# Nanobody mutations against Plasmodium berghei P36p

The target is the 6-Cys domain of Plasmodium berghei sporozoite surface protein P36p: KIKGCDFGDNVPTKKDLTNGKALYENSSCHIYAYPGDVIGINCYKKDINNIYNNNLELSPNNCFHNVYYENDILLSSKNLIPNSRVIPDPSNDVKLSKMHSYMSYIILPDEINENVKISCSCKRNEYVGTMFLYVNTSKN

The starting nanobody, numbered sequentially like the target: EVQLVESGGGLVQPGGSLRLSCAASGFTFGKHHMSWVRQAPGKGLEWIGRIFYGGAAIYNPSLKSLVTISRDNSKNTLYLQMNSLRAEDTATYYCARKGSGFSANLILELGYWGQGTTVTVSS

Backbone model:
Amino acid sequence: KIKGCDFGDNVPTKKDLTNGKALYENSSCHIYAYPGDVIGINCYKKDINNIYNNNLELSPNNCFHNVYYENDILLSSKNLIPNSRVIPDPSNDVKLSKMHSYMSYIILPDEINENVKISCSCKRNEYVGTMFLYVNTSKN
Amino acid sequence: EVQLVESGGGLVQPGGSLRLSCAASGFTFGKHHMSWVRQAPGKGLEWIGRIFYGGAAIYNPSLKSLVTISRDNSKNTLYLQMNSLRAEDTATYYCARKGSGFSANLILELGYWGQGTTVTVSS
Repeated sequence: KIKGCDFGDNVPTKKDLTNGKALYENSSCHIYAYPGDVIGINCYKKDINNIYNNNLELSPNNCFHNVYYENDILLSSKNLIPNSRVIPDPSNDVKLSKMHSYMSYIILPDEINENVKISCSCKRNEYVGTMFLYVNTSKN
Repeated sequence: EVQLVESGGGLVQPGGSLRLSCAASGFTFGKHHMSWVRQAPGKGLEWIGRIFYGGAAIYNPSLKSLVTISRDNSKNTLYLQMNSLRAEDTATYYCARKGSGFSANLILELGYWGQGTTVTVSS
């Protein structure tokens, strides 16, 4: 399993996330992370033409590329955590940059010098699942 | 021990400019984000902005046109450039660094503070 929060549809070829699904309710998911960790957020929609009118949308739309810092300040994750990497990278894929319902990963660098709290959300219709990620400078 | 010492305050005329400095010691300055906060007489603390250790900065929207935060990691020094100063910019200006743990807001998370330098904008 990979650390992370699951708010979306199953992605058959991907590993499960540590925090289970919260599909039709508002929810909060709290992840504590350390240097070198890989963290995922699932906001993937399998069937765009779903008859149940399921709309999934990441917020920020390109999370983890951009994130909310301290709950409401939109910032690039690379400014907050230098040398972090985001997968997939929507800046290199026009089709992906227009998608707002996918599974995203952030890979933390081996050195982190300040604790930082960031968040991303996945909106499913009127329900919002929010991931709070607490990035620590070192393991306890 | 972490020490932060502000300097460069003083009397300035309205419309003038002033550059404040903050000398840092007791930690690896280039690996930490730094913040400026001010307090006008009789008022609460007002967050000015934060500069990340990579050099990008964020600002209080109400002050963004008046201030620029910069840093020189080779000199362990944080700077606040203020332009077009007004009487309401009269305040004590503090540099600060985040403490340990996680906090609810940008001021409460600041655990290390300087003693402040006073700027008076007056004819």

Every structure and outcome here is computed, and none is measured.

## K31N and Y53M

Binder K31, in CDR1, forms a salt bridge with target E111 and touches N113; binder Y53, in CDR2, rests on target P82. What does replacing both do?

Predicted affinity is about the same, so the start remains the incumbent, the design to beat. The N113 and P82 contacts survive, and binder H33 gains contacts with target L80, perhaps offsetting the lost bridge.

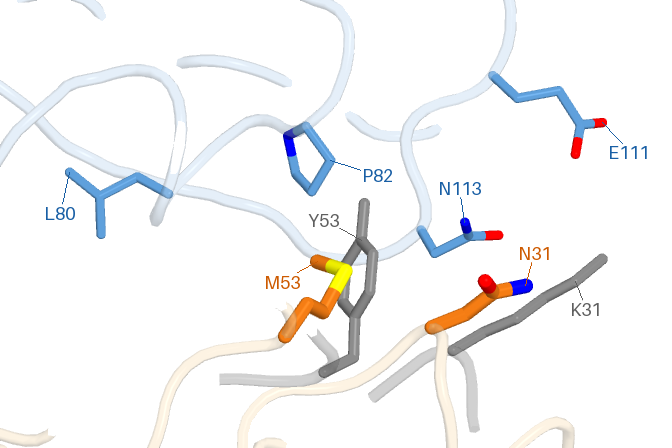
K31N and Y53M near target P82, E111 and N113, with old side chains gray, new ones orange and target residues blue. Throughout, dashed lines are the polar contacts of just the one model drawn; a bond that most other predictions lack is treated as absent in the text.

## S100N and E109D

In CDR3, S100 has no steady partner, and E109 lies near the target's similarly negative E70. Do these mutations matter?

They are predicted to strengthen binding, and both enter the incumbent. Binder N100 grazes target N115. The shorter D109 may ease repulsion, though it stays near E70.

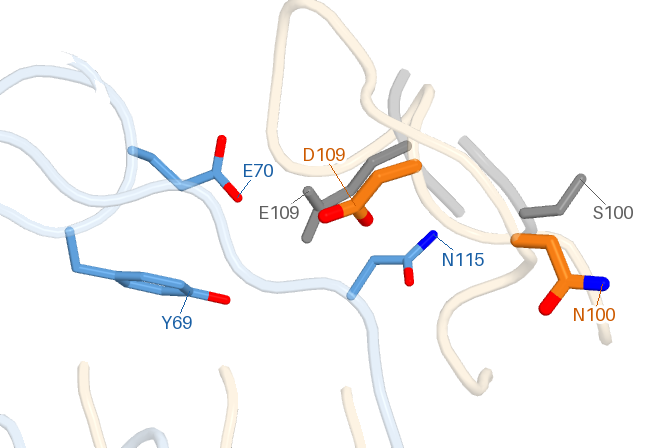
S100N and E109D near target E70 and N115.

## Y53G and F102Y

Binder Y53 touches target P82, while CDR3's F102 lies against target N115 to K117 and Y134 to N136. What follows from removing one ring and hydroxylating the other?

Predicted affinity is far lower, and no reliable pose emerges. A looser CDR2 or a buried hydroxyl could be responsible.

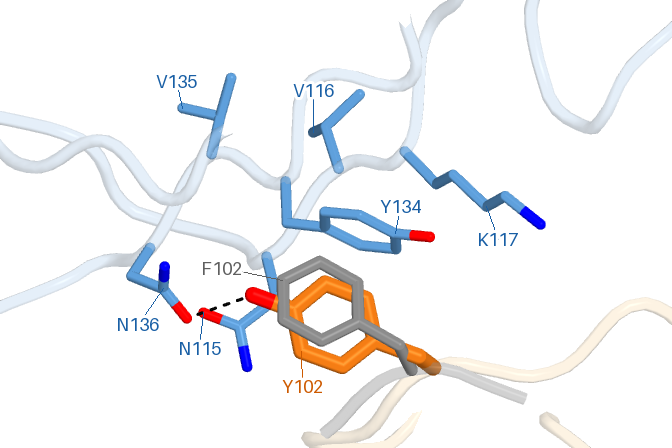
F102Y near target V116 and Y134.

## H33F, A56F and L106P

CDR1's H33 contacts target E114, partly through a backbone hydrogen bond. CDR2's A56 grazes target N79, and CDR3's L106 meets target Y69 and E70. How does this candidate fare?

It is expected to be a far stronger binder and becomes the incumbent. F33 adds target L80 and V116, F56 covers target L75 and N79, and P106 only brushes E70. Binder Y53 and K98 gain hydrogen bonds to the target backbone. Extra hydrophobic burial probably contributes, but no mutation is isolated.

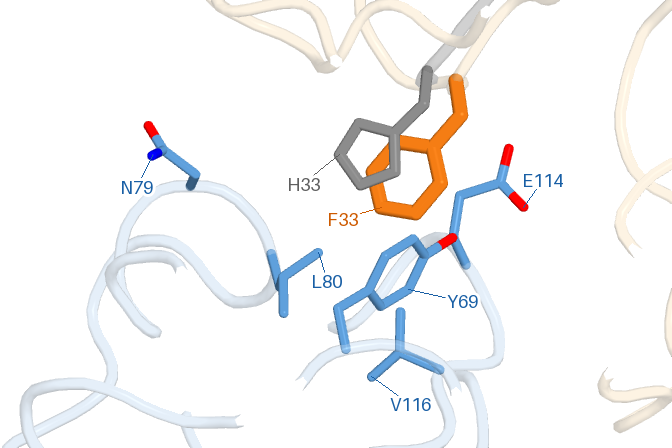
H33F near target L80, E114 and V116.

## Y53T and F56L

Binder Y53 touches target P82 and hydrogen-bonds to E114; binder F56 covers target L75 and N79. Can smaller residues serve?

The pair is predicted to be slightly helpful and is carried forward. T53 grazes P82, L56 keeps N79, and binder I58 settles against L75, possibly using freed space.

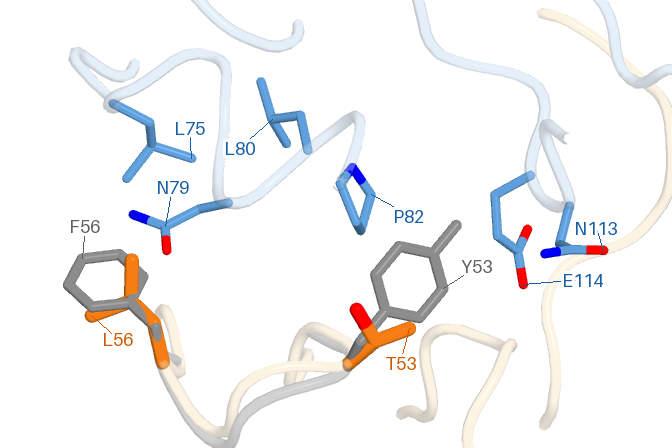
Y53T and F56L near target L75, N79 and P82.

## K31S, H32R and F52L

Binder K31 pairs with target E111, and binder H32 hydrogen-bonds to target E114. CDR2's F52 contacts target Y69, L75 and L80. What if all three change?

Predicted affinity hardly moves, and the incumbent stays. The E111 bridge goes and L52 shifts to target N79, but new salt bridges may compensate: binder R32 with E114, and binder R50 with target E70.

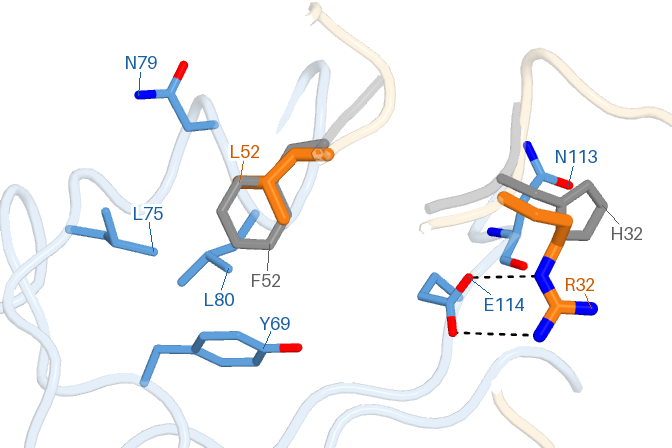
F52L and H32R near target Y69, N79 and E114.

## F52I, K98H and F102L

Binder F52 and F102 occupy patches around target L75 and V116, while CDR3's K98 hydrogen-bonds to target N115's backbone. Will related side chains do?

This candidate is expected to be a far weaker binder. I52 touches only target N79, H98 loses the hydrogen bond, and L102 loses target V135 and N136. Loosening both patches together is a plausible cause.

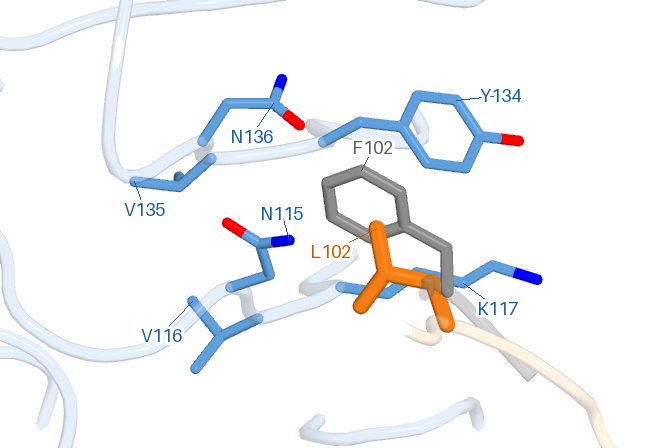
F102L near target V116, V135 and N136.

## L56P and A57V

In CDR2, L56 leans on target N79, and A57 has no steady contact. What do proline and valine bring?

They are predicted to weaken binding. P56 still meets N79 and V57 gains nothing, so contacts offer no explanation; both residues may constrain the backbone unfavorably.

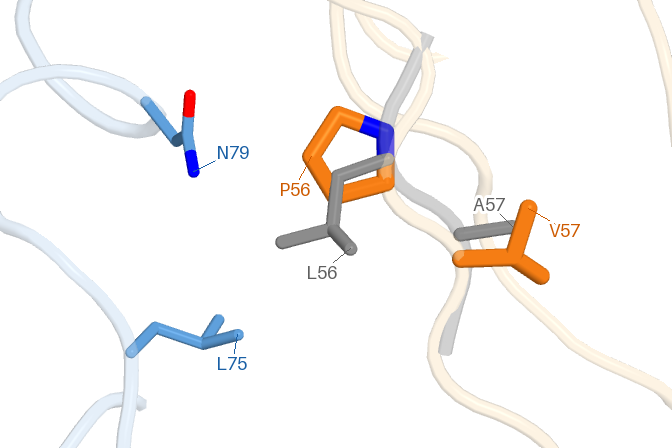
L56P and A57V near target L75 and N79.

## L56A and L108G

Binder L56 touches target N79, whereas CDR3's L108 has no regular partner. Does trimming them matter?

It is predicted to be harmless, leaving the incumbent in place. A56 scarcely reaches N79, but binder F52 takes up that contact and binder R50 engages target Y69 and E70, perhaps compensating.

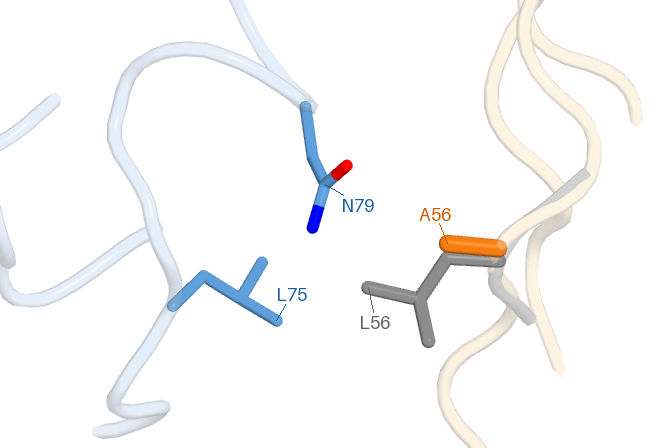
L56A near target L75 and N79.

## L56S, G101S and A104M

Binder L56 contacts target N79; in CDR3, G101 and A104 brush target N115 and E70, respectively. What is the combined effect?

Predicted affinity is lower. M104 gains target E70, N71 and K117, but S56 only grazes N79 and S101 has no steady contact. Losing glycine's flexibility might outweigh the added packing.

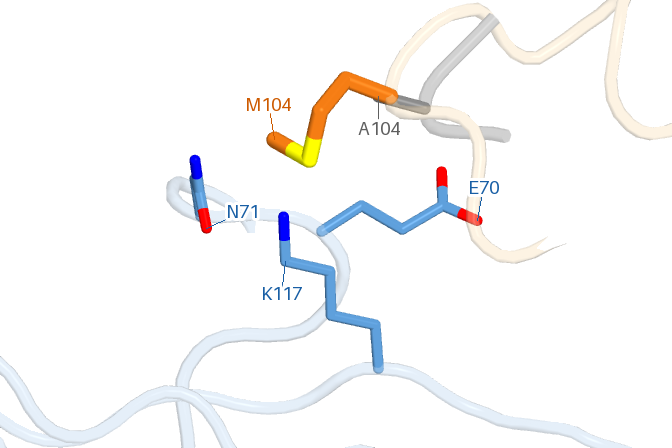
A104M near target E70, N71 and K117.

## F33Y and S103G

Binder F33 sits against target L80, E114 and V116, and CDR3's S103 skims target E70. How do tyrosine and glycine compare?

Predicted binding is essentially unchanged, and neither is kept. Y33 retains E114 and trades its other packing for a hydrogen bond to L80's backbone, possibly an even exchange.

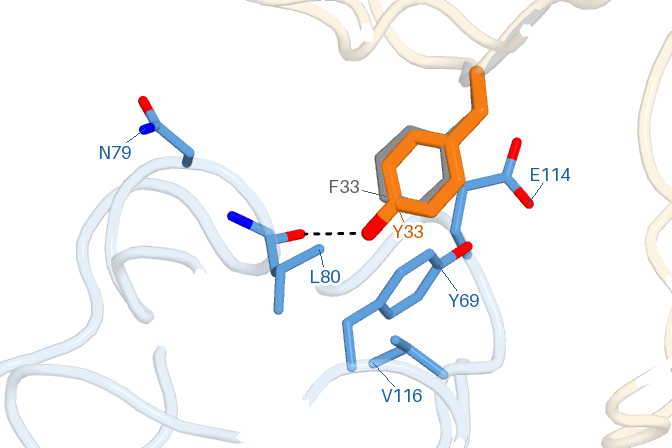
F33Y near target L80, E114 and V116.

## K31N and F102V

Binder K31 bridges to target E111, and binder F102 spans the target strands bearing V116 and Y134. What happens when both shrink?

The mutations are predicted to be harmful. The bridge disappears, and V102 reaches only target N115 and K117. Since K31N is tolerated alongside Y53M, the missing ring is the likelier cause.

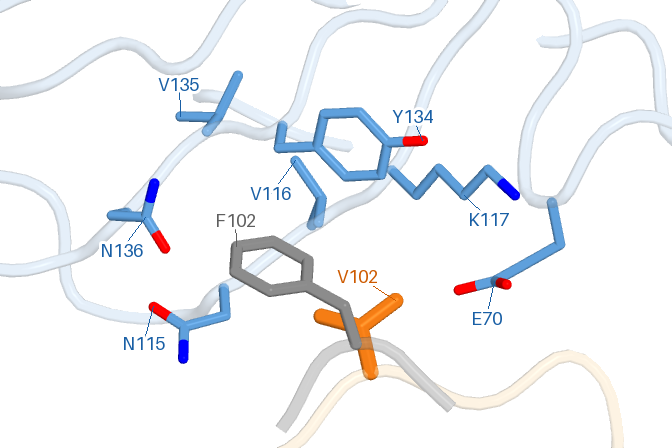
F102V near target N115, K117 and Y134.

## H32Q and A104Y

Binder H32 rests against and hydrogen-bonds to target E114; binder A104 grazes target E70. Where does this candidate rank?

It is expected to be a weaker binder than the incumbent. Q32 bonds to target N113's backbone instead, Y104 adds no packing, and binder N100 loses its backbone hydrogen bond to target N115. Either lost interaction could matter.

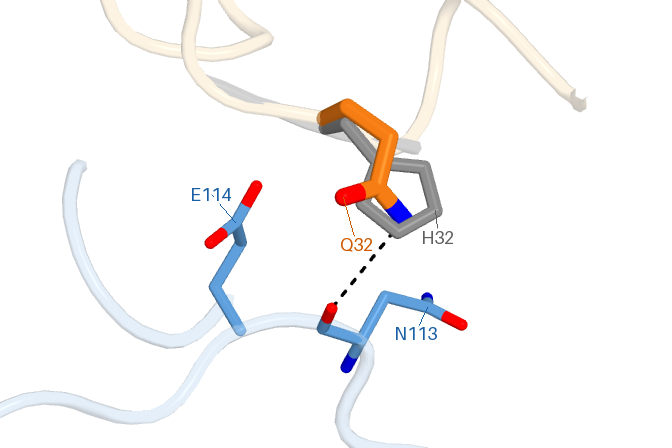
H32Q near target N113 and E114.

## H32K and L56F

Binder H32 and L56 contact target E114 and N79, respectively. Do lysine and phenylalanine shift the balance?

Predicted affinity stays level, so the incumbent holds. K32 bonds to target N113's backbone while staying against E114, whose negative charge probably suits it. F56 keeps N79.

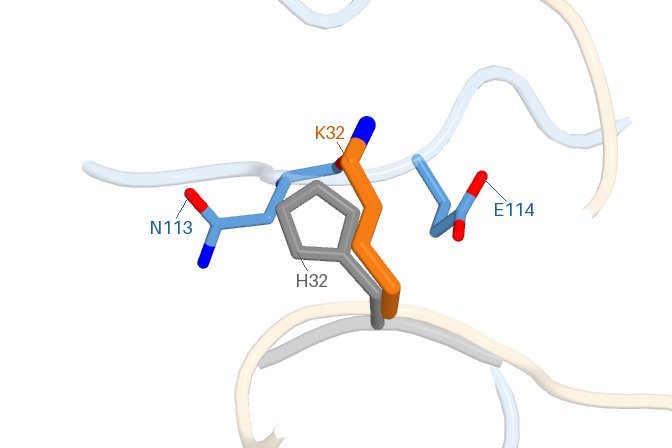
H32K near target N113 and E114.

## F33K, L56H and N100H

Binder F33 meets target L80, E114 and V116, binder L56 touches target N79, and binder N100 has a backbone hydrogen bond to target N115. How does a more polar combination fare?

It is predicted to weaken binding greatly, and the complex cannot be modelled with confidence. Placing lysine's charge beside hydrophobic residues is one possible cause.

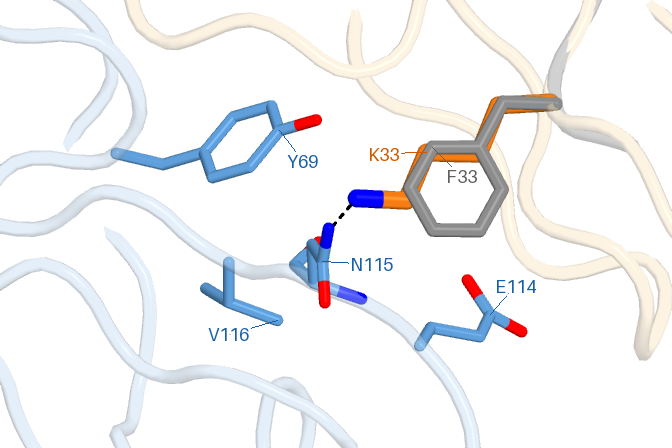
F33K near target E114 and V116, with the old binder laid onto the new pose.

## H32K and A104R

Binder H32 engages target E114, while binder A104 hardly reaches target E70. What do two positive charges do?

They are predicted to be harmless but are not adopted. K32 again contacts target N113 and E114. R104 approaches the target's positive K117, a repulsion perhaps balanced by binder R50 bridging to E70.

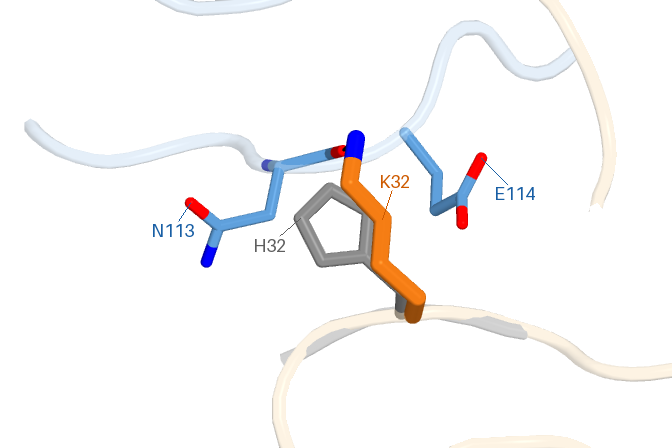
H32K beside target N113 and E114.

## F33L and N100T

Binder F33 fits against target L80, E114 and V116, and binder N100 bonds to target N115. Is similar polarity enough?

Predicted affinity is much lower, with no dependable pose to inspect. Leucine may not replace a flat ring, or branched threonine may distort CDR3.

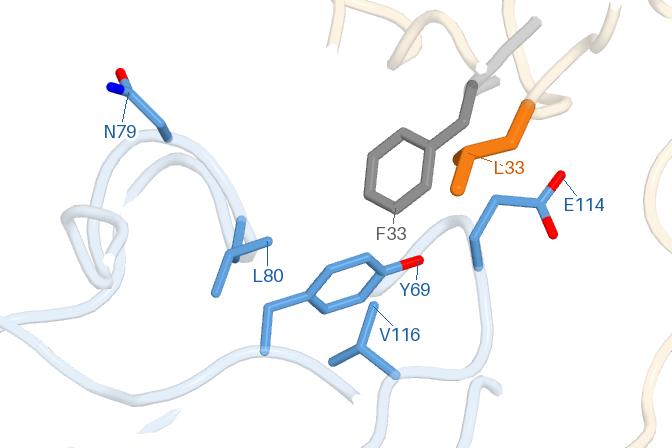
F33L near target L80, E114 and V116.

## T53L, G55D and N100G

In CDR2, T53 grazes target P82 and G55 lacks a steady partner; CDR3's N100 bonds to target N115. What do these replacements yield?

Together they are predicted to be harmful. L53 lies against P82 and D55 finds no partner, while G100 loses the hydrogen bond and CDR1 loses some packing with target L80 and E114. A more flexible CDR3 may unsettle the fit.

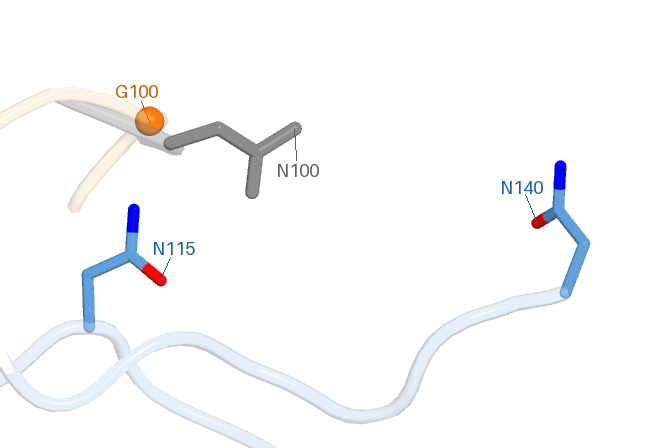
N100G near target N115 and N140.

## What this target wants

The best design carries H33F, Y53T, A56L, S100N, L106P and E109D. Its interface is confidently modelled, and it is expected to be a far stronger binder than the start.

Its sequence: EVQLVESGGGLVQPGGSLRLSCAASGFTFGKHFMSWVRQAPGKGLEWIGRIFTGGLAIYNPSLKSLVTISRDNSKNTLYLQMNSLRAEDTATYYCARKGNGFSANPILDLGYWGQGTTVTVSS

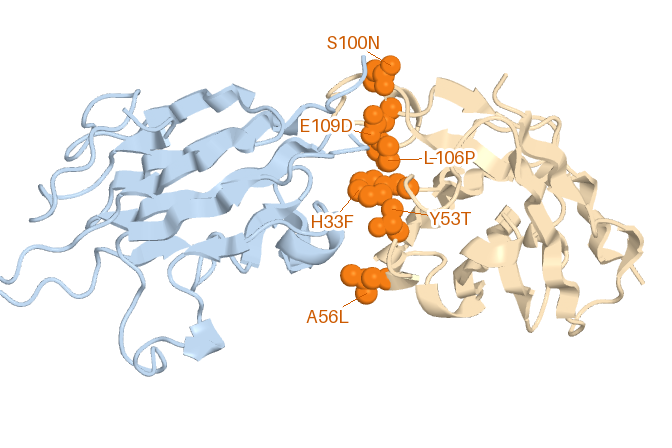
The final complex, with the target pale blue, the binder pale orange and side chains that differ from the start as orange spheres.

The predictions favor aromatic rings at two binder positions: phenylalanine or tyrosine at 33, beside target L80 and E114, and phenylalanine at 102, spanning target V116 and Y134 to N136. Binder F52 and I58 add hydrophobic cover over target Y69 and L75. They also favor histidine or a positive residue at binder position 32, facing target E114, and binder K98 and N100 hydrogen-bonded to target N115.

Binder positions 31, 53 and 56 appear more forgiving, though candidates with G53, P56, S56 or H56 fare poorly. The predictions argue most against losing either key ring, hydroxylating F102 or replacing N100. Because every candidate combines mutations, these single-position preferences remain inferences.